The target is the bacterial bleomycin resistance protein.

Target sequence: MKLIEVIPCLRIFDEQKAREFYIEFLEFTVDWEHKFEDDFPIYMQIAKGDCHLHLTEHHGDGCPGSSLIIDMKGLEAYQQTLLSKEYKYARPGFEKTEWGTLEMAISDPFGNRLTFSERLQ

Starting minibinder: MIEEIKRELQELIAKAEYYGINSEEVERNPENVKRDIKEQTRLYFEIQGKVAELAAKGELSREEYKELKDLLKETAYAITMGEDSLWDVLSQ

Folding the sequences together gives this model.
């Protein structure tokens, strides 16, 4: 038996605001999405590199306020890219932690917190 | 202005929590509840935008910003409680 991957599922409650943040600002791509009908809750898988997330409007899948740590390489370059976009609701900076990582914490519009982390080695 | 934002968020929390814990009201008129939740969501993002503008202008201390962010997070949670109650009723 081998566990392979964790795919976090984040609660959202406005599709347009989620796309503005995750797709347009953070530059994730949509792998697939599902709605039973217009006006119904959306469920999406998004990706950037090997990182996959689910975004859900469905009741019972979770609540806002989740917190993720996302390991990555190239955090400083990514932070510069995000800063240059001038996204209205976030101007992310980064900091060096006591345990030897570079971290950039960003809150999405729904109260979910994404901490991008790179080991400095 | 910060005190007014706090009051607006506290009022939103209370209204949204009401639907989350009062299933009989949701069952009685789910269309009205759905409409109210859409307005709550609109107001939430409007207030979030005001907080972002104040932060961008440097008009919030670190402590004030954290307090408003915490209220925004609590408001988002309350809204989803109301949404959960609504869709439980609509999916029956």
């Amino acid at each position: 038996m081998k566990l392979i991957e964790v795919i976090p599922c984040l609660r959202i409650f406005d599709e347009q605001k989620a796309r503005e943040f995750y797709i347009e600002f953070l530059e994730f791509t949509v792998d697939w999405e599902h709605k039973f009908e217009d006006d119904f809750p959306i469920y999406m898988q998004i990706a950037k590199g090997d990182c996959h997330l689910h975004l859900t409007e469905h009741h019972g899948d979770g609540c806002p306020g989740s917190s993720l740590i996302i390991d990555m390489k190239g955090l400083e370059a990514y932070q510069q890219t995000l800063l240059s976009k001038e996204y209205k609701y976030a101007r992310p900076g980064f900091e060096k932690t006591e345990w030897g990582t570079l971290e950039m914490a960003i809150s999405d519009p729904f109260g979910n917190r994404l901490t991008f982390s790179e080991r400095l080695q | 202005m910060i005190e007014e934002i706090k009051r607006e968020l506290q009022e939103l929390i209370a209204k949204a929590e009401y639907y989350g814990i009062n299933s009989e009201e949701v069952e009685r008129n789910p269309e009205n509840v759905k409409r109210d939740i859409k307005e709550q969501t609109r107001l939430y993002f409007e207030i979030q935008g005001k907080v972002a503008e104040l932060a961008a202008k440097g008009e919030l201390s670190r402590e004030e910003y954290k307090e408003l962010k915490d209220l925004l997070k609590e408001t988002a949670y309350a809204i989803t409680m109301g949404e959960d109650s609504l869709w439980d009723v609509l999916s029956q």

All structures and binding effects described here come from computation, not from measurement.

The first candidate is I79L/D84K, and computed binding goes down sharply from the starting design. In binder helix 4, I79 rests against the target's F13, while D84 forms a salt bridge with target R11 and touches H59. The variant cannot be placed reliably, so its contacts are unknown. A lysine facing R11 would plausibly be repelled, though the leucine may also contribute.

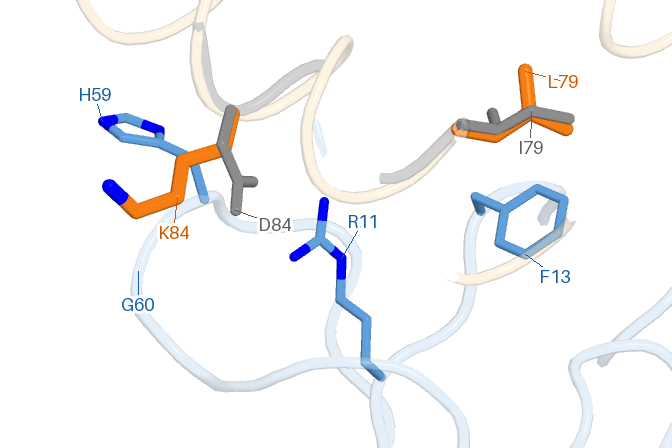
I79L/D84K is laid onto the starting pose, with old side chains in gray, new ones in orange and target R11, F13, H59 and G60 in blue. These views use one predicted model apiece and draw its polar contacts as dashes; the text counts only contacts that most of the models share.

With G49D/Y77K, the modelled interface improves greatly. G49, in binder helix 3, hardly reaches the target's Y89, whereas the aspartate lies against that ring, hydrogen-bonds to it and forms a salt bridge with target K88. Binder position 77 trades contact with target C63 for P64. The new polar pairing is an appealing explanation, but neither substitution is tested alone. This candidate becomes the current lead.

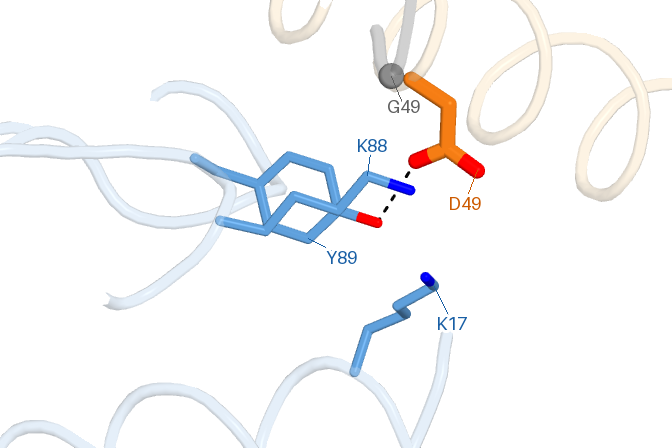
G49D is shown with target K17, K88 and Y89.

Y44Q/E83K has a strongly negative predicted effect. In the current lead, Y44 leans on target F13 and hydrogen-bonds to the backbone of P109, and binder E83 pairs with target R11. No dependable pose emerges for the variant. Losing the aromatic ring and reversing the charge beside an arginine could each be costly.

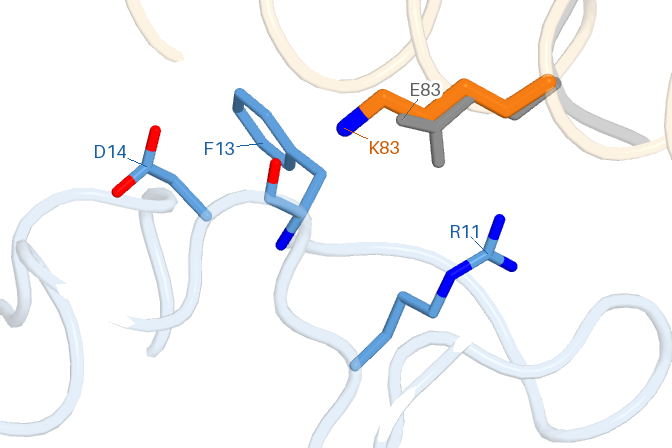
E83K is overlaid on the earlier pose beside target R11, F13 and D14.

Next comes Q48Y/D49L, for which computed binding goes down steeply. The binder gives up the glutamine that hydrogen-bonds to the target's P109 backbone and the aspartate that engages target K88 and Y89. Leucine cannot replace those polar bonds, and tyrosine may be too bulky, but the new pose is too uncertain to tell.

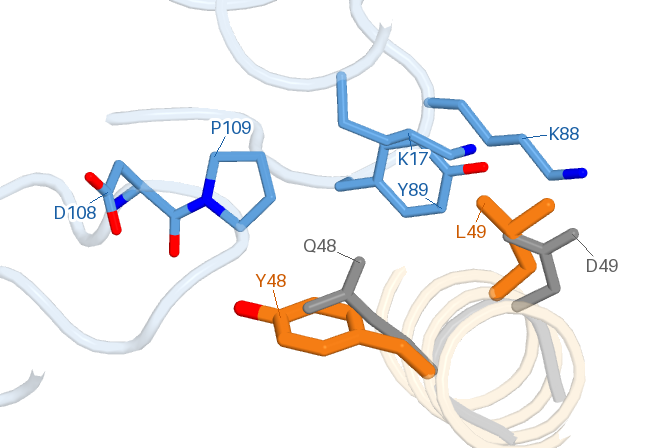
Q48Y/D49L is superimposed on the earlier pose near target K88, Y89 and P109.

The modelled interface deteriorates badly with Q48D/K69V. Binder Q48 loses its bond to the target's P109 backbone, binder K69 loses a marginal contact with target S107, and neither replacement finds a lasting partner. Aspartate is shorter than glutamine and may leave an uncompensated charge at the interface, although its effect cannot be separated from the valine's.

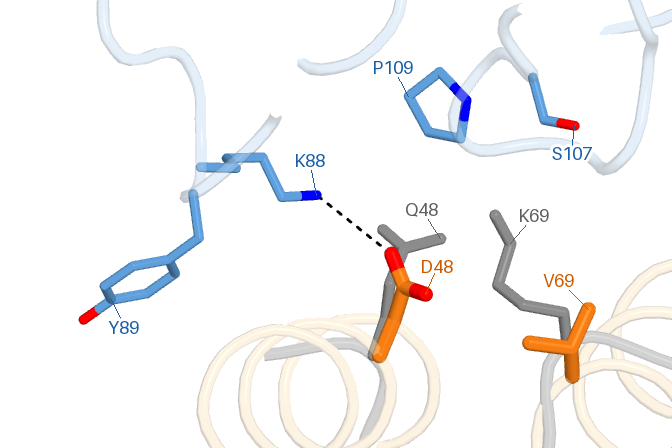
Q48D/K69V appears with target K88, Y89, S107 and P109.

T41K comes alone, and its predicted effect is positive. Both threonine and lysine at this helix 3 position touch the target's F13, so the contacts do not explain the gain. Lysine's long hydrocarbon stem may suit the ring, or its charge may complement nearby target D14. The current lead now includes K41.

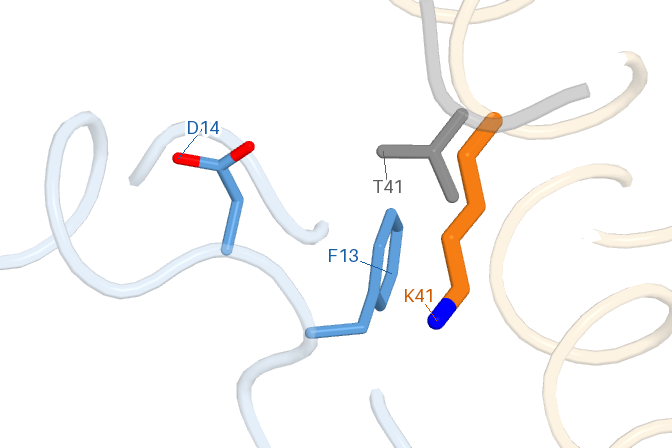
T41K is shown beside target F13 and D14.

For T80A/D84N, computed binding goes down. Binder T80 fits against target R11, F13 and P64, of which the smaller alanine reaches only P64. Binder N84 still touches target H59, but offers R11 a hydrogen bond in place of a salt bridge. Thinner packing and weaker charge pairing are both likely costs.

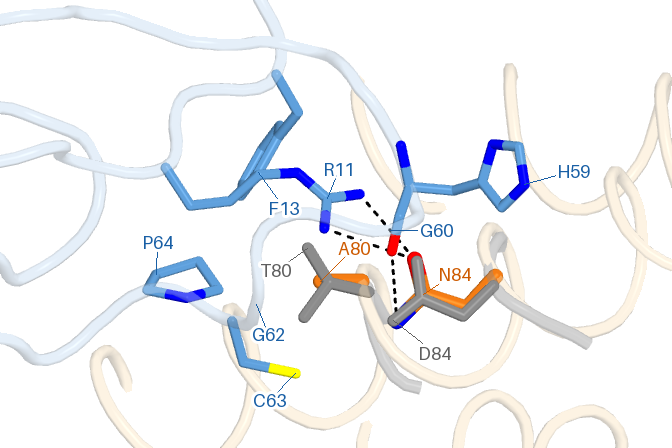
T80A/D84N is drawn with target residues including R11, F13, H59 and P64.

F45Q/E83S makes the modelled interface deteriorate severely. The binder's F45 ring lies among target F13, D14, K17 and F110; glutamine keeps only K17 from that group, hydrogen-bonding to it and to target Y89. Binder S83 merely grazes target F13, with no salt bridge to R11. The whole pose shifts, suggesting that the new hydrogen bonds do not make up for the lost ring and charge.

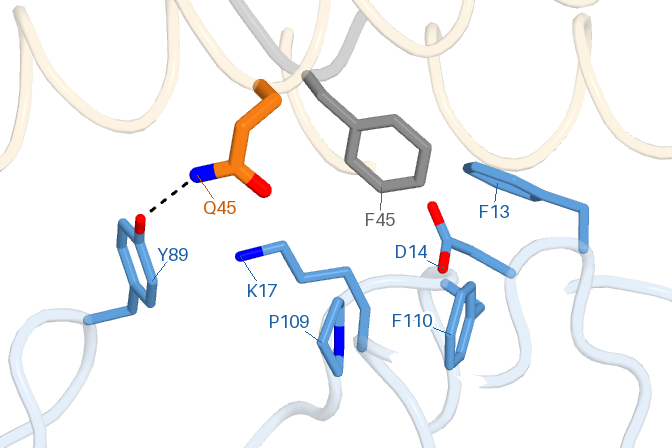
F45Q is shown among target F13, D14, K17, Y89, P109 and F110.

The predicted effect of Q48F/K73D is negative. Binder F48 lies against target Y89 and P109 without the backbone hydrogen bond. Binder K73 touches target G65 and G111, while its replacement keeps G111, hydrogen-bonds to S107 and pairs with R113. Meanwhile, binder A76 and T80 lose target P64 and F13, respectively. That lost packing may outweigh the attractive new polar contacts.

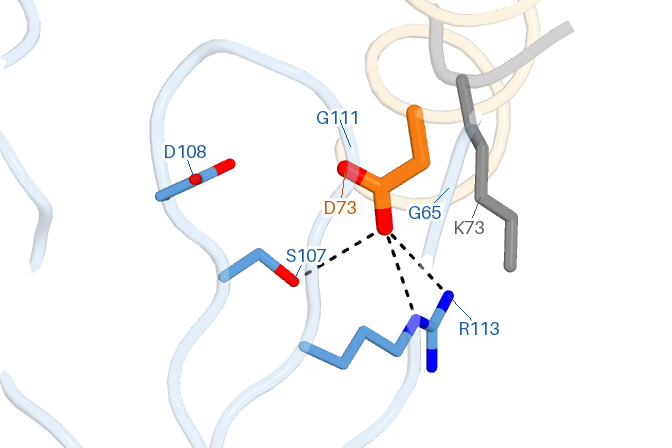
K73D appears near target G65, S107, G111 and R113.

Computed binding goes down with A52I/K77H. Isoleucine at binder position 52 meets target Y89 just as alanine does, but binder D49 loses its hydrogen bond to that tyrosine. Binder H77 contacts target C63 instead of P64. The branched isoleucine may disturb Y89, though the histidine could equally be responsible.

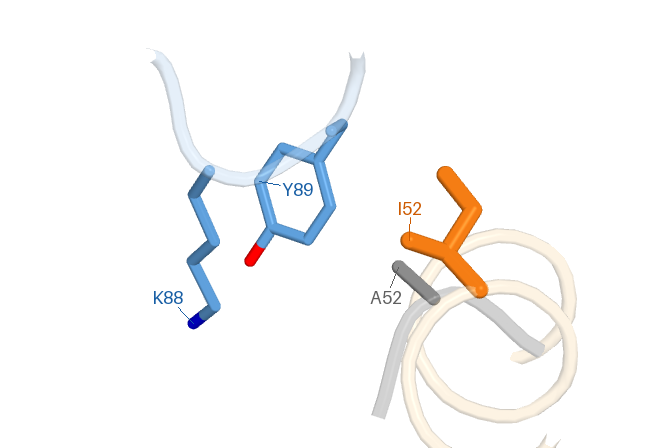
A52I is shown next to target K88 and Y89.

E83R/D84V follows, with a large negative predicted effect. The binder's acids no longer pair with target R11. Instead, R83 touches target F13 and forms a salt bridge with target E57, while V84 retains only target H59. Binder K41 gains bonds to target D14 and the F13 backbone, but these new interactions apparently cannot stand in for those with R11.

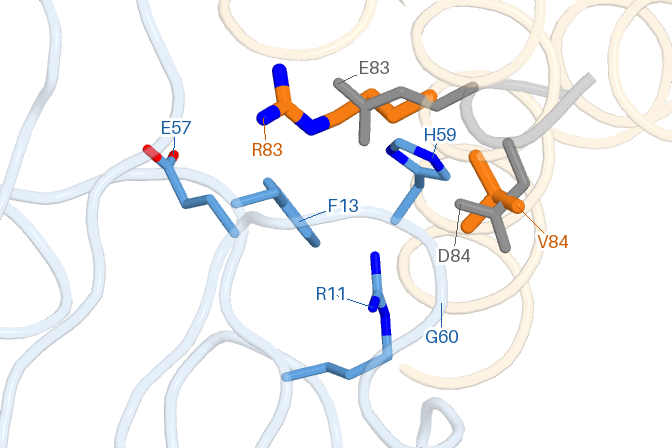
E83R/D84V is drawn with target R11, F13, E57, H59 and G60.

Under D49F/T80I, the modelled interface deteriorates. Binder F49 rests on target K88 and Y89 but cannot make aspartate's hydrogen bond to the tyrosine. Binder I80 keeps threonine's target neighbours, R11, F13 and P64, yet the salt bridge from binder E83 to R11 disappears. Added hydrophobic bulk seems to come at the expense of useful polar bonds.

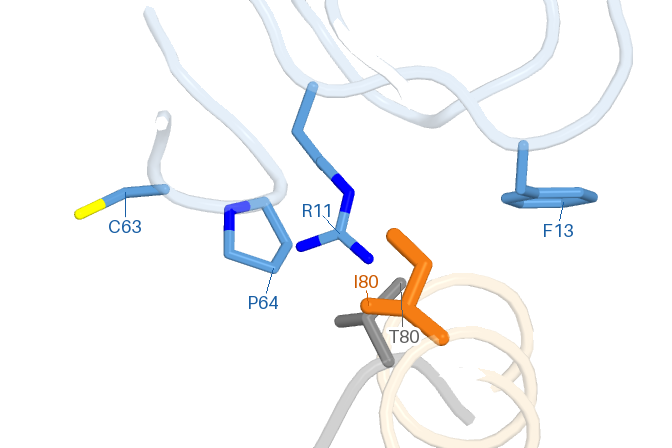
T80I is shown with target R11, F13, C63 and P64.

With K73L/W87G, computed binding goes up. Binder L73 keeps lysine's contacts with target G65 and G111 and adds P64. Removing the binder's W87 ring leaves that position scarcely touching target H59. Leucine plausibly suits a surface of proline and glycine, which offers lysine no opposite charge, although the gain cannot be assigned to one substitution. Both pass into the current lead.

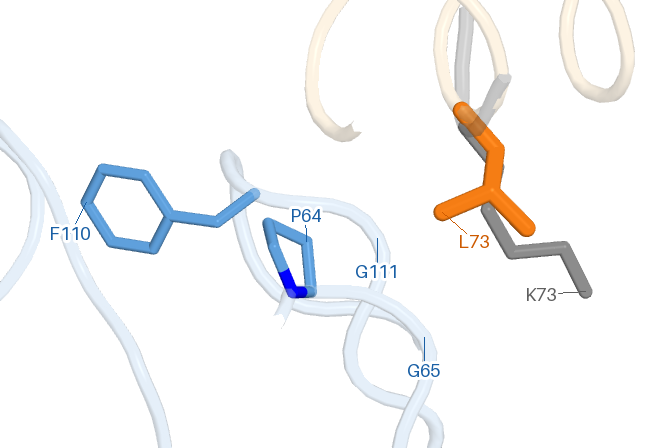
K73L appears among target P64, G65, F110 and G111.

The candidate Y44L/A52R has a markedly negative predicted effect. Binder L44 still touches target F13 but lacks tyrosine's hydrogen bond to the P109 backbone. Binder R52 stays against target Y89, while binder Q48 loses contact with that ring and D49 loses its hydrogen bond to it. As with isoleucine earlier, a larger residue at 52 may crowd this region.

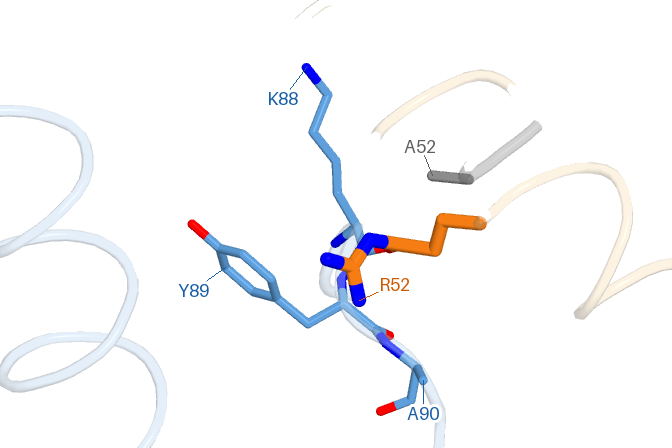
A52R is shown beside target K88, Y89 and A90.

E83Y/D84L sends computed binding far down. Binder Y83 settles against target F13, and L84 against target R11 and P64. Gone are the salt bridges to R11, along with the aspartate's contact with target H59 and its hydrogen bond to the G60 backbone. Uncharged packing appears to be a poor exchange for acids around this arginine.

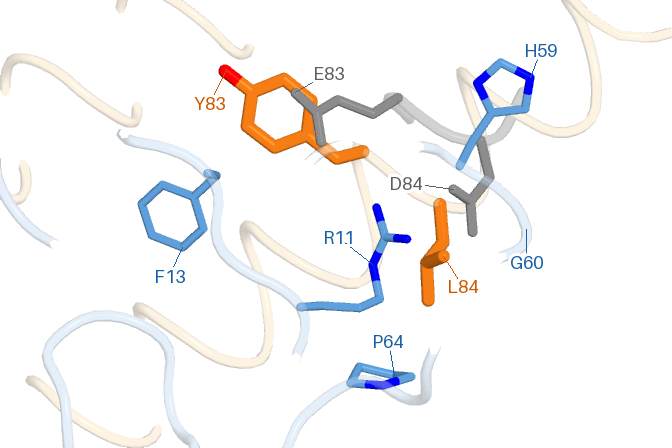
E83Y/D84L is drawn with target R11, F13, H59, G60 and P64.

Q48M/S91V leaves computed binding essentially unchanged. Binder M48 lies against target Y89 and P109 without glutamine's backbone hydrogen bond, and binder position 91 only brushes target H59 either way. The bond therefore seems dispensable when a flexible side chain of similar size fills the space. The current lead keeps Q48 and S91.

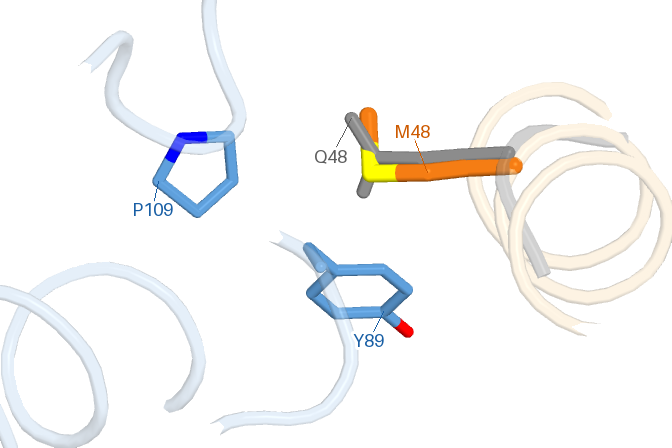
Q48M is shown with target Y89 and P109.

For F45N/L73I, the modelled interface deteriorates sharply. Binder N45 hydrogen-bonds to target D14 and touches K17, but loses the ring's contacts with F13 and F110. Binder I73 retains target G111 while letting go of P64 and G65. Both substitutions reduce packing, which probably explains the result; even leucine's isomer may not reach the same surface.

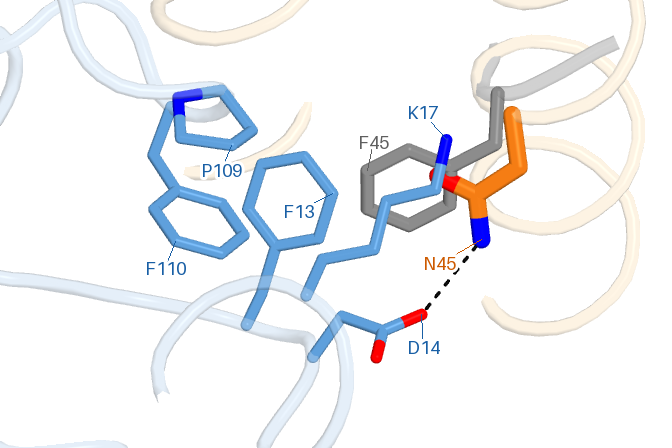
F45N appears among target F13, D14, K17, P109 and F110.

The predicted effect of A76Y/D84N is strongly negative. The binder's small A76 sits against target F13 and P64, and D84 engages target R11, H59 and the G60 backbone. The variant has no trustworthy pose. D84N also featured in a milder loss, on an earlier lead, which hints that tyrosine is too large for position 76.

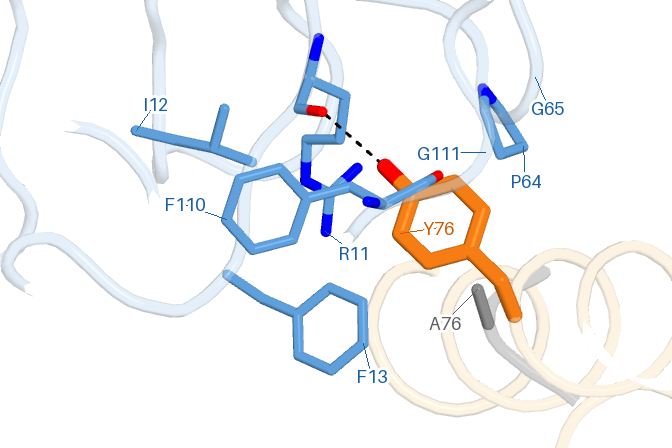
A76Y is laid onto the earlier pose near target residues including F13, P64 and F110.

The best design overall carries T41K/G49D/K73L/Y77K/W87G. Its computed binding is far above that of the start, and its interface is predicted with confidence.

Final sequence: MIEEIKRELQELIAKAEYYGINSEEVERNPENVKRDIKEQKRLYFEIQDKVAELAAKGELSREEYKELKDLLLETAKAITMGEDSLGDVLSQ

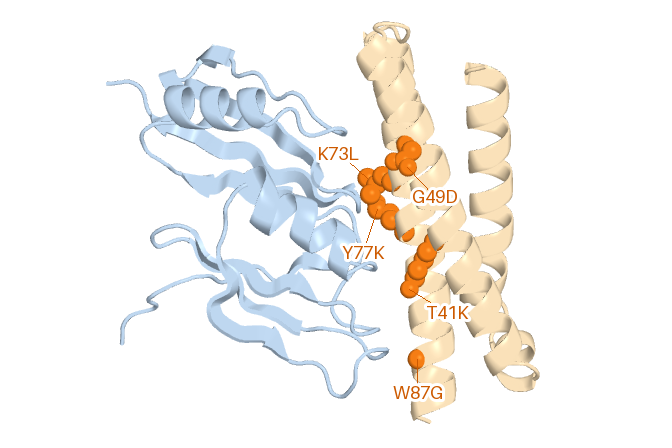
The whole final complex is shown with the target in pale blue, the binder in pale orange and side chains that differ from the start as orange spheres.

The predictions favor a binder whose helices 3 and 4 cover the target's F13 and P64, with polar partners for R11 and for K88 and Y89. Because most substitutions come in pairs, the preferences at individual positions remain largely inferences.

On binder helix 3, they favor lysine at 41 and the aromatic Y44 and F45 around target F13, with Y44 also bonding to the target's P109 backbone. Binder position 48 accepts flexible glutamine or methionine, whereas candidates with aspartate or an aromatic ring there fare worse. Aspartate at 49 complements target K88 and Y89, and a small alanine at 52 appears to leave room for that pairing.

On binder helix 4, they favor leucine at 73 against the target's proline and glycine surface, with alanine at 76, lysine at 77 and threonine at 80 gathered around target P64. Acids are preferred at 83 and 84, facing target R11, while tryptophan at 87 is unnecessary. The changes to avoid, according to the predictions, are neutralizing or reversing those acids, replacing binder F45 with a polar amide, and adding bulk at binder positions 52 or 76.